# Designing a minibinder against the strands of a minor tail protein

An exposed β-strand poses a double chemical problem: its backbone needs precisely aligned hydrogen-bond partners, while its side chains need neighbours of suitable shape and polarity. The site on this target, a minor tail protein, consists mostly of strands and mixes hydrophobic, polar and charged residues.

Target sequence: MIVTGMFIAEAAETVNKKIYVRGGILDTWGVHPSTMTGQFELVMLLQASVADDGRDWNLRTEVVGPDGEVLSSTDETISSLVGDGENRGVHRTMTVKFPAPGRYVFIATVDGTTAAVPLTVHIDPSVSP

Starting binder, 63 residues long: ELIFLPTPSEGSNPKDQRVVINRRVDNPNGTVTYDLTIYYKDSDGDLKPLKQRLTLPAELAPQ

Backbone model:
């Protein structure tokens, strides 16, 4: 299993093994100053090989702050089902409390391959808290 | 109330998911590691577990 790309969207869902994305691709996110909280989707593009059939693979997700500090690291073990095909996608809802405005980096690592996407976070008093 | 957590988005909303903390470890380097199980409904309405390991700085770890 390898990751070939990642992007940020407002929403993503799977219906009948198809991914539907709304409000992508994003490079900025506005947060209310009272909460500093965002909620959005990470959408990851994957490729499988025959060796992945019926085997587990690892997904690591990292959030890096504007000063280069790793704010979180998450490891998931995911099963690859037989017959799921070569082209795959994974999407996750991220709920993040941003300690400050600035440039964040979201990093997905799938076994030995990595994709990274920046998100510029700004304060917007007009959004919901 | 764990943040920075990638949760499943194929079905149930994050607020409707149940997060179980199976283990918490305070690391010597000033981070906390959680072993988690997230219970969510998939796109077919079936209840599924997702196991995760989350590490973050102790100052960002909620109680």
């Amino acid at each position: 299993m390898i990751v070939t790309g990642m992007f940020i969207a407002e929403a993503a869902e799977t219906v009948n093994k198809k991914i539907y994305v709304r409000g992508g691709i994003l490079d900025t996110w506005g947060v209310h100053p009272s909460t500093m909280t965002g909620q959005f989707e990470l959408v990851m593009l994957l490729q499988a090989s025959v060796a992945d059939d019926g085997r587990d693979w690892n997904l690591r997700t990292e959030v890096v702050g504007p000063d280069g500090e790793v704010l979180s690291s998450t490891d998931e073990t995911i099963s690859s089902l037989v017959g799921d095909g070569e082209n795959r996608g994974v999407h996750r809802t991220m709920t993040v409390k941003f300690p400050a405005p600035g440039r964040y980096v979201f990093i997905a690592t799938v076994d030995g391959t990595t994709a990274a996407v920046p998100l510029t976070v700004h304060i917007d008093p007009s959004v919901s808290p | 109330e764990l943040i920075f957590l990638p949760t499943p988005s194929e079905g149930s909303n994050p607020k409707d998911q149940r997060v179980v903390i199976n283990r918490r470890v305070d690391n010597p380097n000033g981070t906390v590691t959680y072993d988690l199980t997230i219970y969510y409904k998939d796109s077919d309405g079936d209840l599924k577990p997702l196991k995760q390991r989350l590490t973050l700085p102790a100052e960002l770890a909620p109680q």

All structures and mutation effects described here come from computation, not from experiment.

In the starting model, the binder's first strand pairs with target Thr93 and Thr95, and its fourth strand with target Ser73 and Asp75. Every mutation is in the binder, and each variant is compared with its parent sequence, the best design up to that point.

## The paired strands and their flanking loops

Problem: Does Ile3→Val leave the binder's affinity intact?

Solution: No, predicted affinity drops sharply, and the parent stays. Binder Ile3 rests against target Lys97, whereas the variant cannot be placed reliably on the target. Valine is one carbon smaller and may reach less well, though that hardly explains so large a loss.

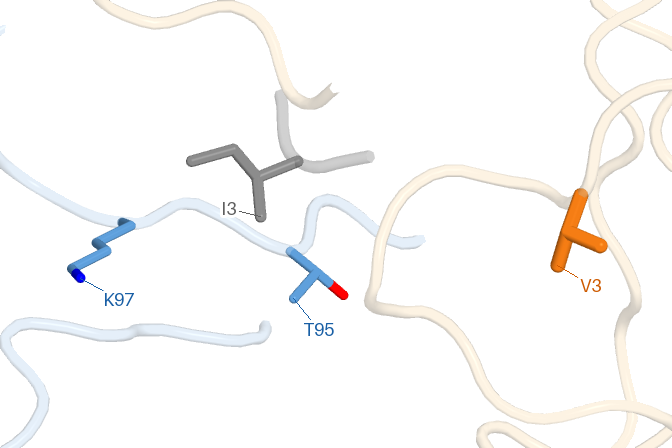
Ile3→Val overlaid on the parent's pose, with the old side chain gray, the new one orange, and target Thr95 and Lys97 blue. The close-ups each come from a single predicted structure, whose polar contacts are dashed; the description keeps to bonds found in a majority of the models.

Problem: Does Leu5→Ile + Glu10→Asn + Arg53→Asp bring about stronger binding than the parent's?

Solution: No, predicted binding roughly matches that of the parent, which is retained. Binder Asn10 gains packing and a hydrogen bond to the backbone of target Thr14, while position 5 remains peripheral. Binder Asp53 keeps arginine's backbone pairing with target Asp75 despite the reversed charge.

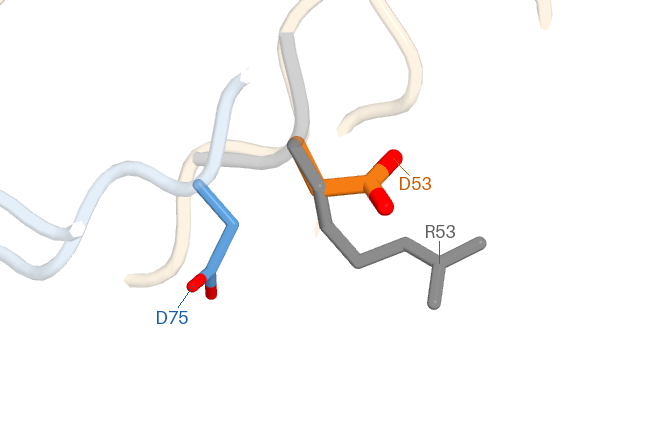
Arg53→Asp beside target Asp75.

Problem: Would Pro8→Ala + Pro57→Val + Glu59→Arg make the binder bind any differently?

Solution: Yes, far more weakly in the prediction, so the mutations are dropped. In the parent, Pro8 grazes target Arg92 and Thr93, Pro57 meets target Leu71, and Glu59 lies near the like-charged target Glu69. Arginine could relieve that repulsion, but no dependable complex emerges. Removing the prolines may loosen the backbone.

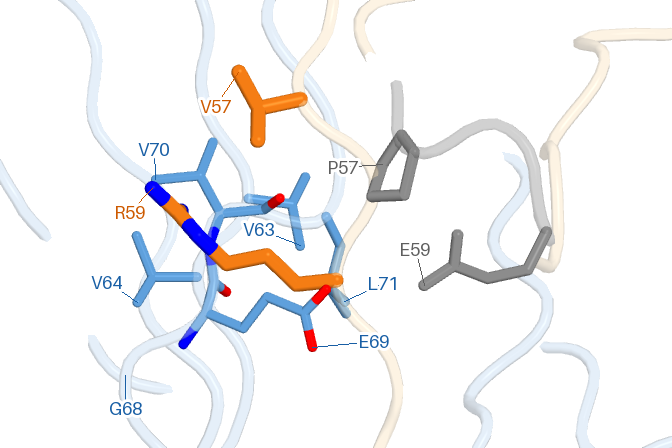
Glu59→Arg and Pro57→Val on the parent's pose, near target Glu69, Val70 and Leu71.

Problem: Does Phe4→Tyr + Arg53→Ser sacrifice binding strength?

Solution: Yes, much predicted strength is lost, and the parent stands. Binder Phe4 nestles among target Val63, Leu71, Ser72 and Val96, a largely nonpolar patch where an added hydroxyl might lack a partner. The variant's placement is uncertain, however, and the mutation opposite target Asp75 could also be responsible.

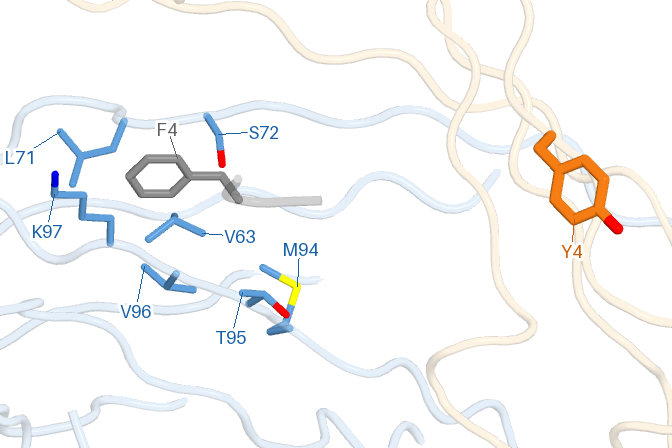
Phe4→Tyr on the parent's pose, among target Val63, Leu71, Ser72 and Val96.

Problem: How does Ser9→Tyr + Leu56→Gln alter the interaction with the target?

Solution: The modelled interaction is greatly diminished, and neither mutation is kept. Binder Ser9 hydrogen-bonds to target Glu41 and His91, and binder Leu56 leans on target Ser72. The variant has no trustworthy arrangement. Tyrosine may crowd serine's polar niche, or glutamine may pack less well than leucine.

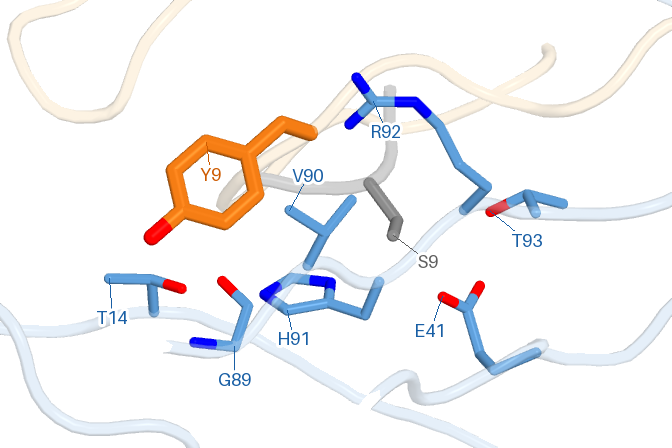
Ser9→Tyr on the parent's pose, near target Glu41 and His91.

Problem: Does Arg53→Gln alone leave affinity intact?

Solution: No, computed affinity falls steeply, so arginine stays. Binder Arg53 pairs with target Asp75 through its backbone, which glutamine could also do. The contacts do not explain why this variant lacks a reliable binding mode.

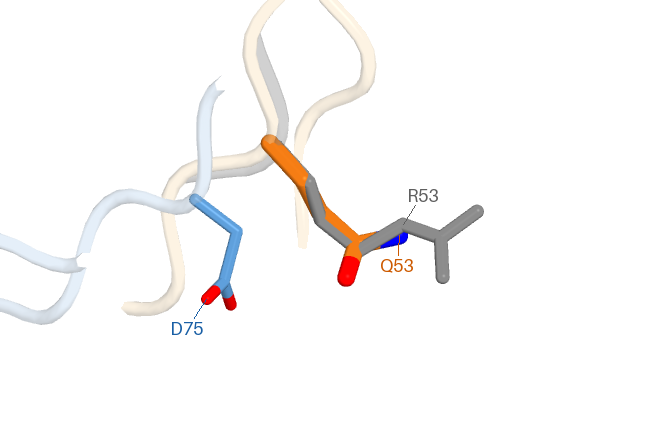
Arg53→Gln on the parent's pose, opposite target Asp75.

Problem: Does Phe4→Asn bring about stronger binding?

Solution: No, predicted binding weakens greatly, and the parent is kept. No convincing complex forms once a small amide replaces the ring that covers target Val63, Leu71 and Val96. Lost hydrophobic burial is the likely cause.

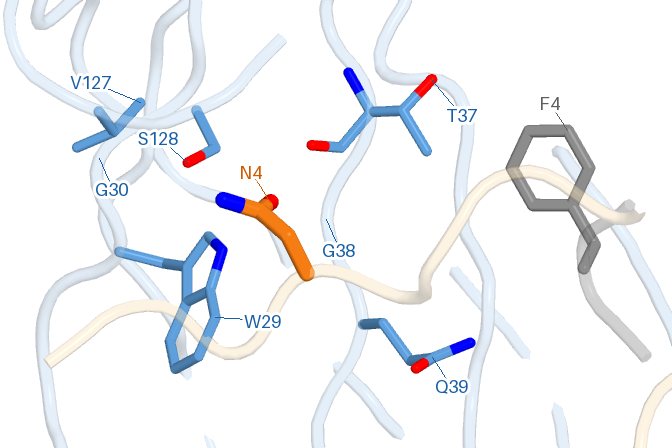
Phe4→Asn overlaid on the parent's pose, with target Trp29, Thr37 and Gln39 drawn.

Problem: Would Arg53→Lys leave the binder binding any differently?

Solution: Yes, it is predicted to bind far more weakly and is set aside. Lysine preserves the positive charge and could pair with the backbone of target Asp75, yet the binder's position becomes uncertain. Charge alone does not appear to govern this position.

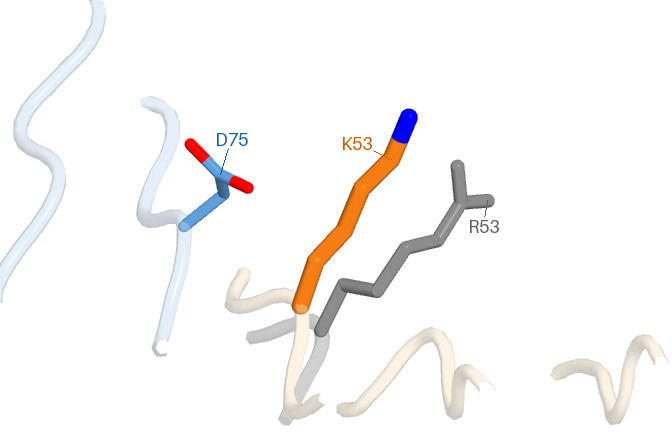
Arg53→Lys beside target Asp75.

Problem: Does Phe4→His sacrifice binding strength?

Solution: Yes, the computed loss is large, so phenylalanine remains. Histidine is aromatic but smaller and more polar, and the variant finds no clear fit. The patch around target Val63 and Val96 seems to need more than just a ring.

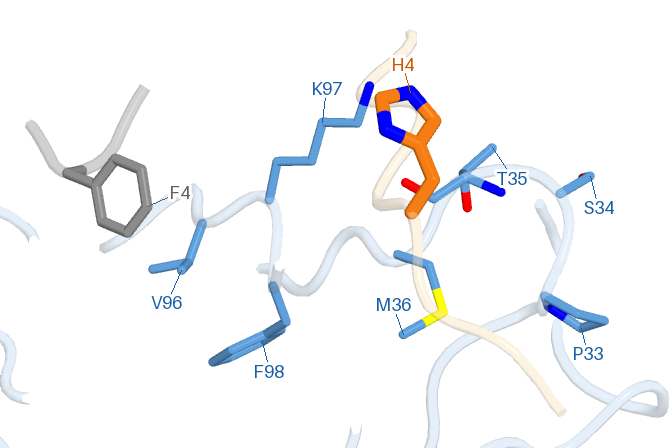
Phe4→His overlaid on the parent's pose, with target Val96, Lys97 and Phe98 drawn.

Problem: How does Phe4→Ile + Leu56→Arg alter the interaction?

Solution: The predicted interaction is much diminished, leaving the parent in place. Branched isoleucine may not fill phenylalanine's space by target Val63 and Leu71, while arginine puts a charge where leucine meets target Ser72. The model gives no dependable geometry, and the two effects cannot be separated.

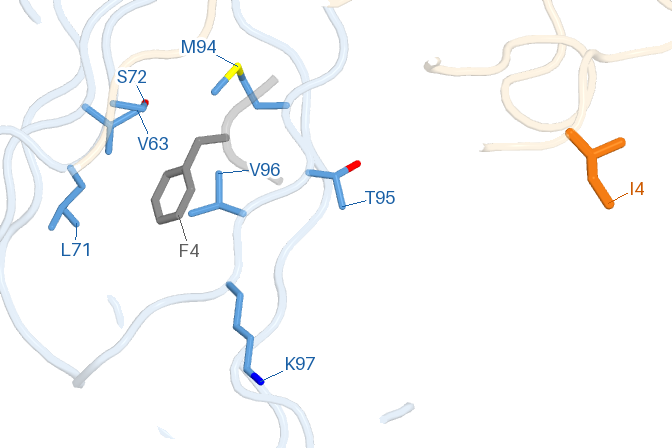
Phe4→Ile on the parent's pose, among target Val63, Leu71 and Val96.

Problem: Does Thr7→Val leave affinity intact?

Solution: No, predicted affinity actually increases, and this variant becomes the parent sequence. Binder Thr7 pairs with target Thr93 and also offers its hydroxyl to that residue's backbone. Valine keeps the strand pairing but trades the hydroxyl bond for packing against the same residue. A similarly shaped, nonpolar side chain may be cheaper to remove from water.

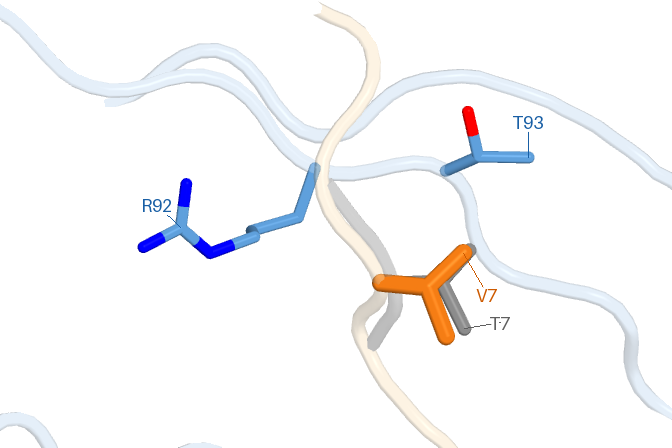
Thr7→Val beside target Arg92 and Thr93.

## The rim and the strand faces

Problem: Does Ser43→Arg + Leu56→Val bring about stronger binding?

Solution: No, modelled binding weakens, and the pair is not adopted. Binder loop position 43 shifts from brushing target Thr14 to brushing target Asn16 and Lys17. Binder Val56 still touches target Ser72. Its shorter side chain may pack less fully, but the contacts show no clear cause.

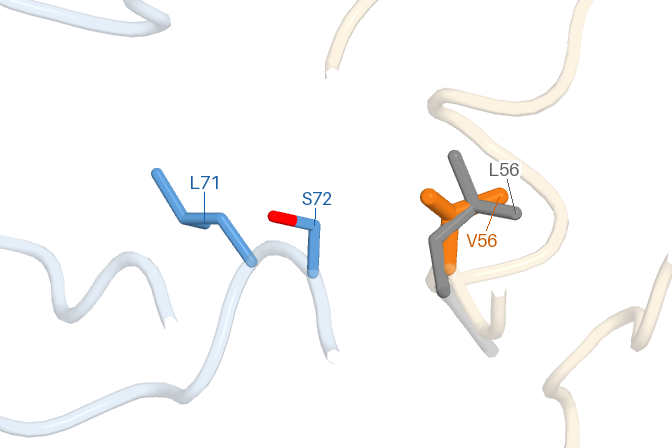
Leu56→Val beside target Leu71 and Ser72.

Problem: Would Pro6→Met + Pro57→Lys + Leu60→Phe make the binder bind any differently?

Solution: Yes, more strongly by prediction, and all three mutations carry forward. Binder Met6 keeps proline's contacts with target Thr74, Arg92 and Met94 and also reaches Thr61. Binder Phe60 extends from target Leu71 to Pro99. Binder Lys57 forms a salt bridge with target Glu69 and a backbone hydrogen bond with target Leu71, plausibly because it has the amide hydrogen that proline lacks.

Elsewhere, binder Leu5 gains backbone pairing with target Thr95, and binder Glu59 no longer sits close to target Glu69. No single mutation can be given the credit.

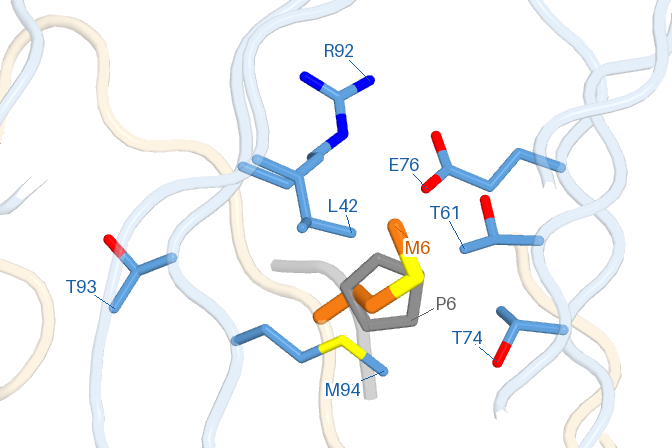
Pro6→Met among target Thr61, Thr74, Arg92 and Met94.

Problem: Does Leu5→Ile + Lys51→Asn + Arg53→Gln sacrifice binding strength?

Solution: Yes, predicted strength falls heavily, and the variant is discarded. Binder Leu5 and Arg53 pair with target Thr95 and Asp75, while binder Lys51 only skims the target around Glu76. The variant cannot be positioned with confidence. Arg53→Gln is a likely contributor, given its earlier effect alone.

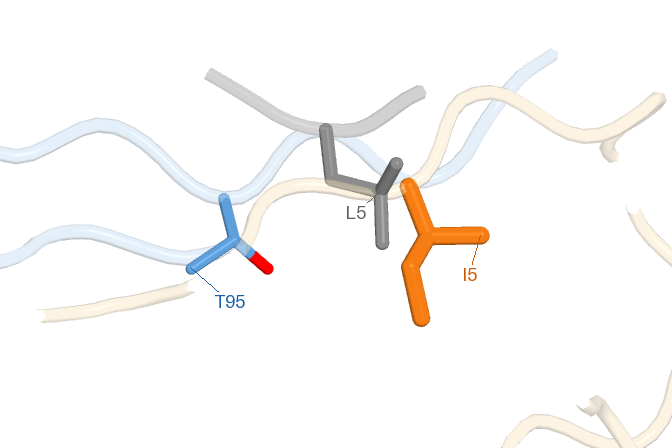
Leu5→Ile on the parent's pose, beside target Thr95.

Problem: How does Ile3→Ala + Ser43→Arg alter the interaction?

Solution: The computed interaction is enhanced, giving a new parent sequence. Binder Ala3 gives up most of the contact with target Lys97. Binder Arg43, replacing a marginal serine, forms a salt bridge with target Glu13 and lies against Val15, and binder Ser12 now meets target Thr93. The salt bridge is a tempting explanation, but Arg43 does not form it in the earlier variant with Leu56→Val, so its value probably depends on context.

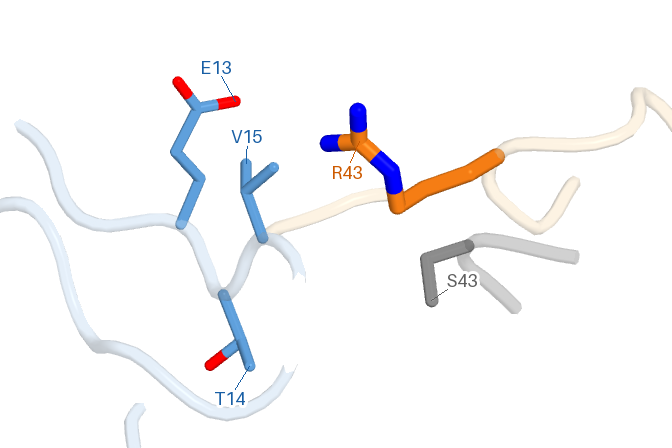
Ser43→Arg beside target Glu13, Thr14 and Val15.

Problem: Does Met6→Leu + Arg53→Asn leave affinity intact?

Solution: No, predicted affinity drops, and the parent is unchanged. Binder Leu6 touches target Thr61, Arg92 and Met94, as methionine does, and binder Asn53 still pairs with target Asp75. These matching contacts leave the loss unexplained.

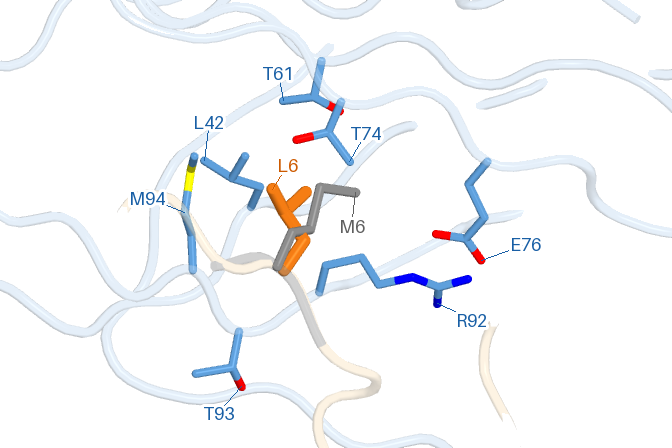
Met6→Leu among target Thr61, Arg92 and Met94.

Problem: Does Phe4→Asn + Val7→Thr + Leu56→Val bring about stronger binding?

Solution: No, modelled binding weakens drastically, and none is kept. The variant removes the ring beside target Val63, restores a hydroxyl by target Thr93 and shortens the side chain at target Ser72, and no credible complex results. Phe4→Asn may be enough, since it causes a large predicted loss by itself.

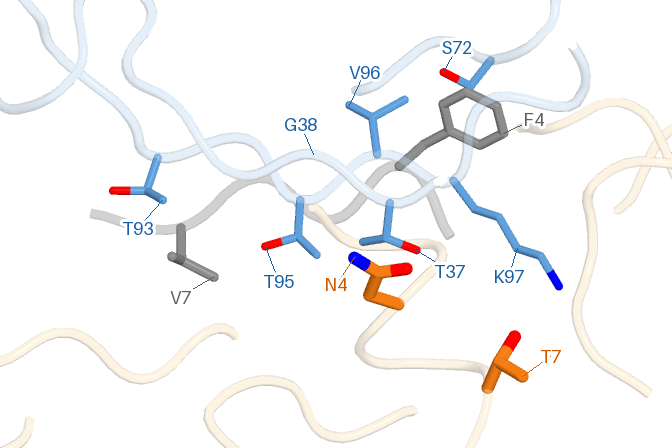
Phe4→Asn and Val7→Thr on the parent's pose, with target Ser72, Thr93, Thr95 and Val96.

Problem: Would Glu10→Asp leave the binder binding any differently?

Solution: Yes, more weakly in the prediction, so glutamate stays. Binder Glu10 has no lasting target contact, whereas Asp10 hydrogen-bonds to the backbone of target Thr14. Binder Ala3, Val7 and Ser9 also gain contacts. However, binder Phe4 loses its backbone bond to target Thr95, and binder Ser12 and Gln52 lose packing against target Thr93 and Glu76. Anchoring the loop may disturb the fit elsewhere.

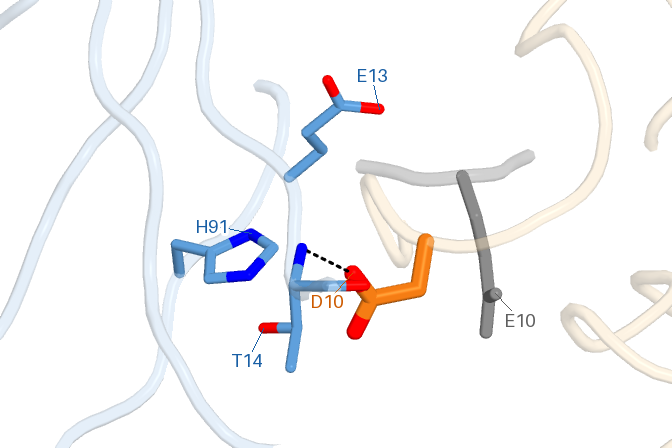
Glu10→Asp near target Glu13, Thr14 and His91.

## The whole interface

The best design carries Ile3→Ala + Pro6→Met + Thr7→Val + Ser43→Arg + Pro57→Lys + Leu60→Phe. It is predicted to bind far better than the starting binder, with a confidently modelled interface.

Final sequence: ELAFLMVPSEGSNPKDQRVVINRRVDNPNGTVTYDLTIYYKDRDGDLKPLKQRLTLKAEFAPQ

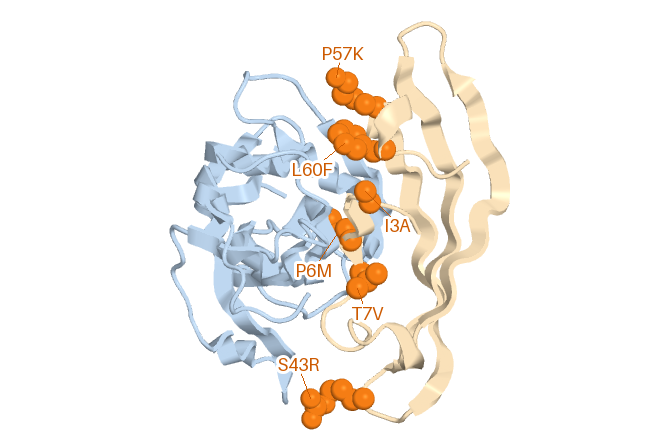
The final complex, with the target pale blue, the binder pale orange and the side chains that differ from the start as orange spheres.

The predictions favor a binder that pairs backbones along both sides of the site: binder positions 4, 5 and 7 with target Thr95 and Thr93, and positions 53, 55 and 57 with target Asp75, Ser73 and Leu71.

On the binder's first strand, they favor phenylalanine at 4 for the hydrophobic patch and valine over threonine at 7. Small, polar Ser9 and nonpolar Leu56 are worth keeping in the binder, although their replacements appear only in combinations. Also favored, as groups, are a flexible nonpolar residue at 6 with lysine at 57 and an aromatic ring at 60, and alanine at 3 with arginine at 43. Those positive side chains complement target Glu69 and Glu13.

The predictions argue against smaller or more polar residues at binder position 4, and against assuming that conservative mutations are safe, as Ile3→Val, Arg53→Lys and Glu10→Asp show. Arginine is the safest choice at binder position 53, even though aspartate is tolerated in one combination and the modelled contact runs through the backbone.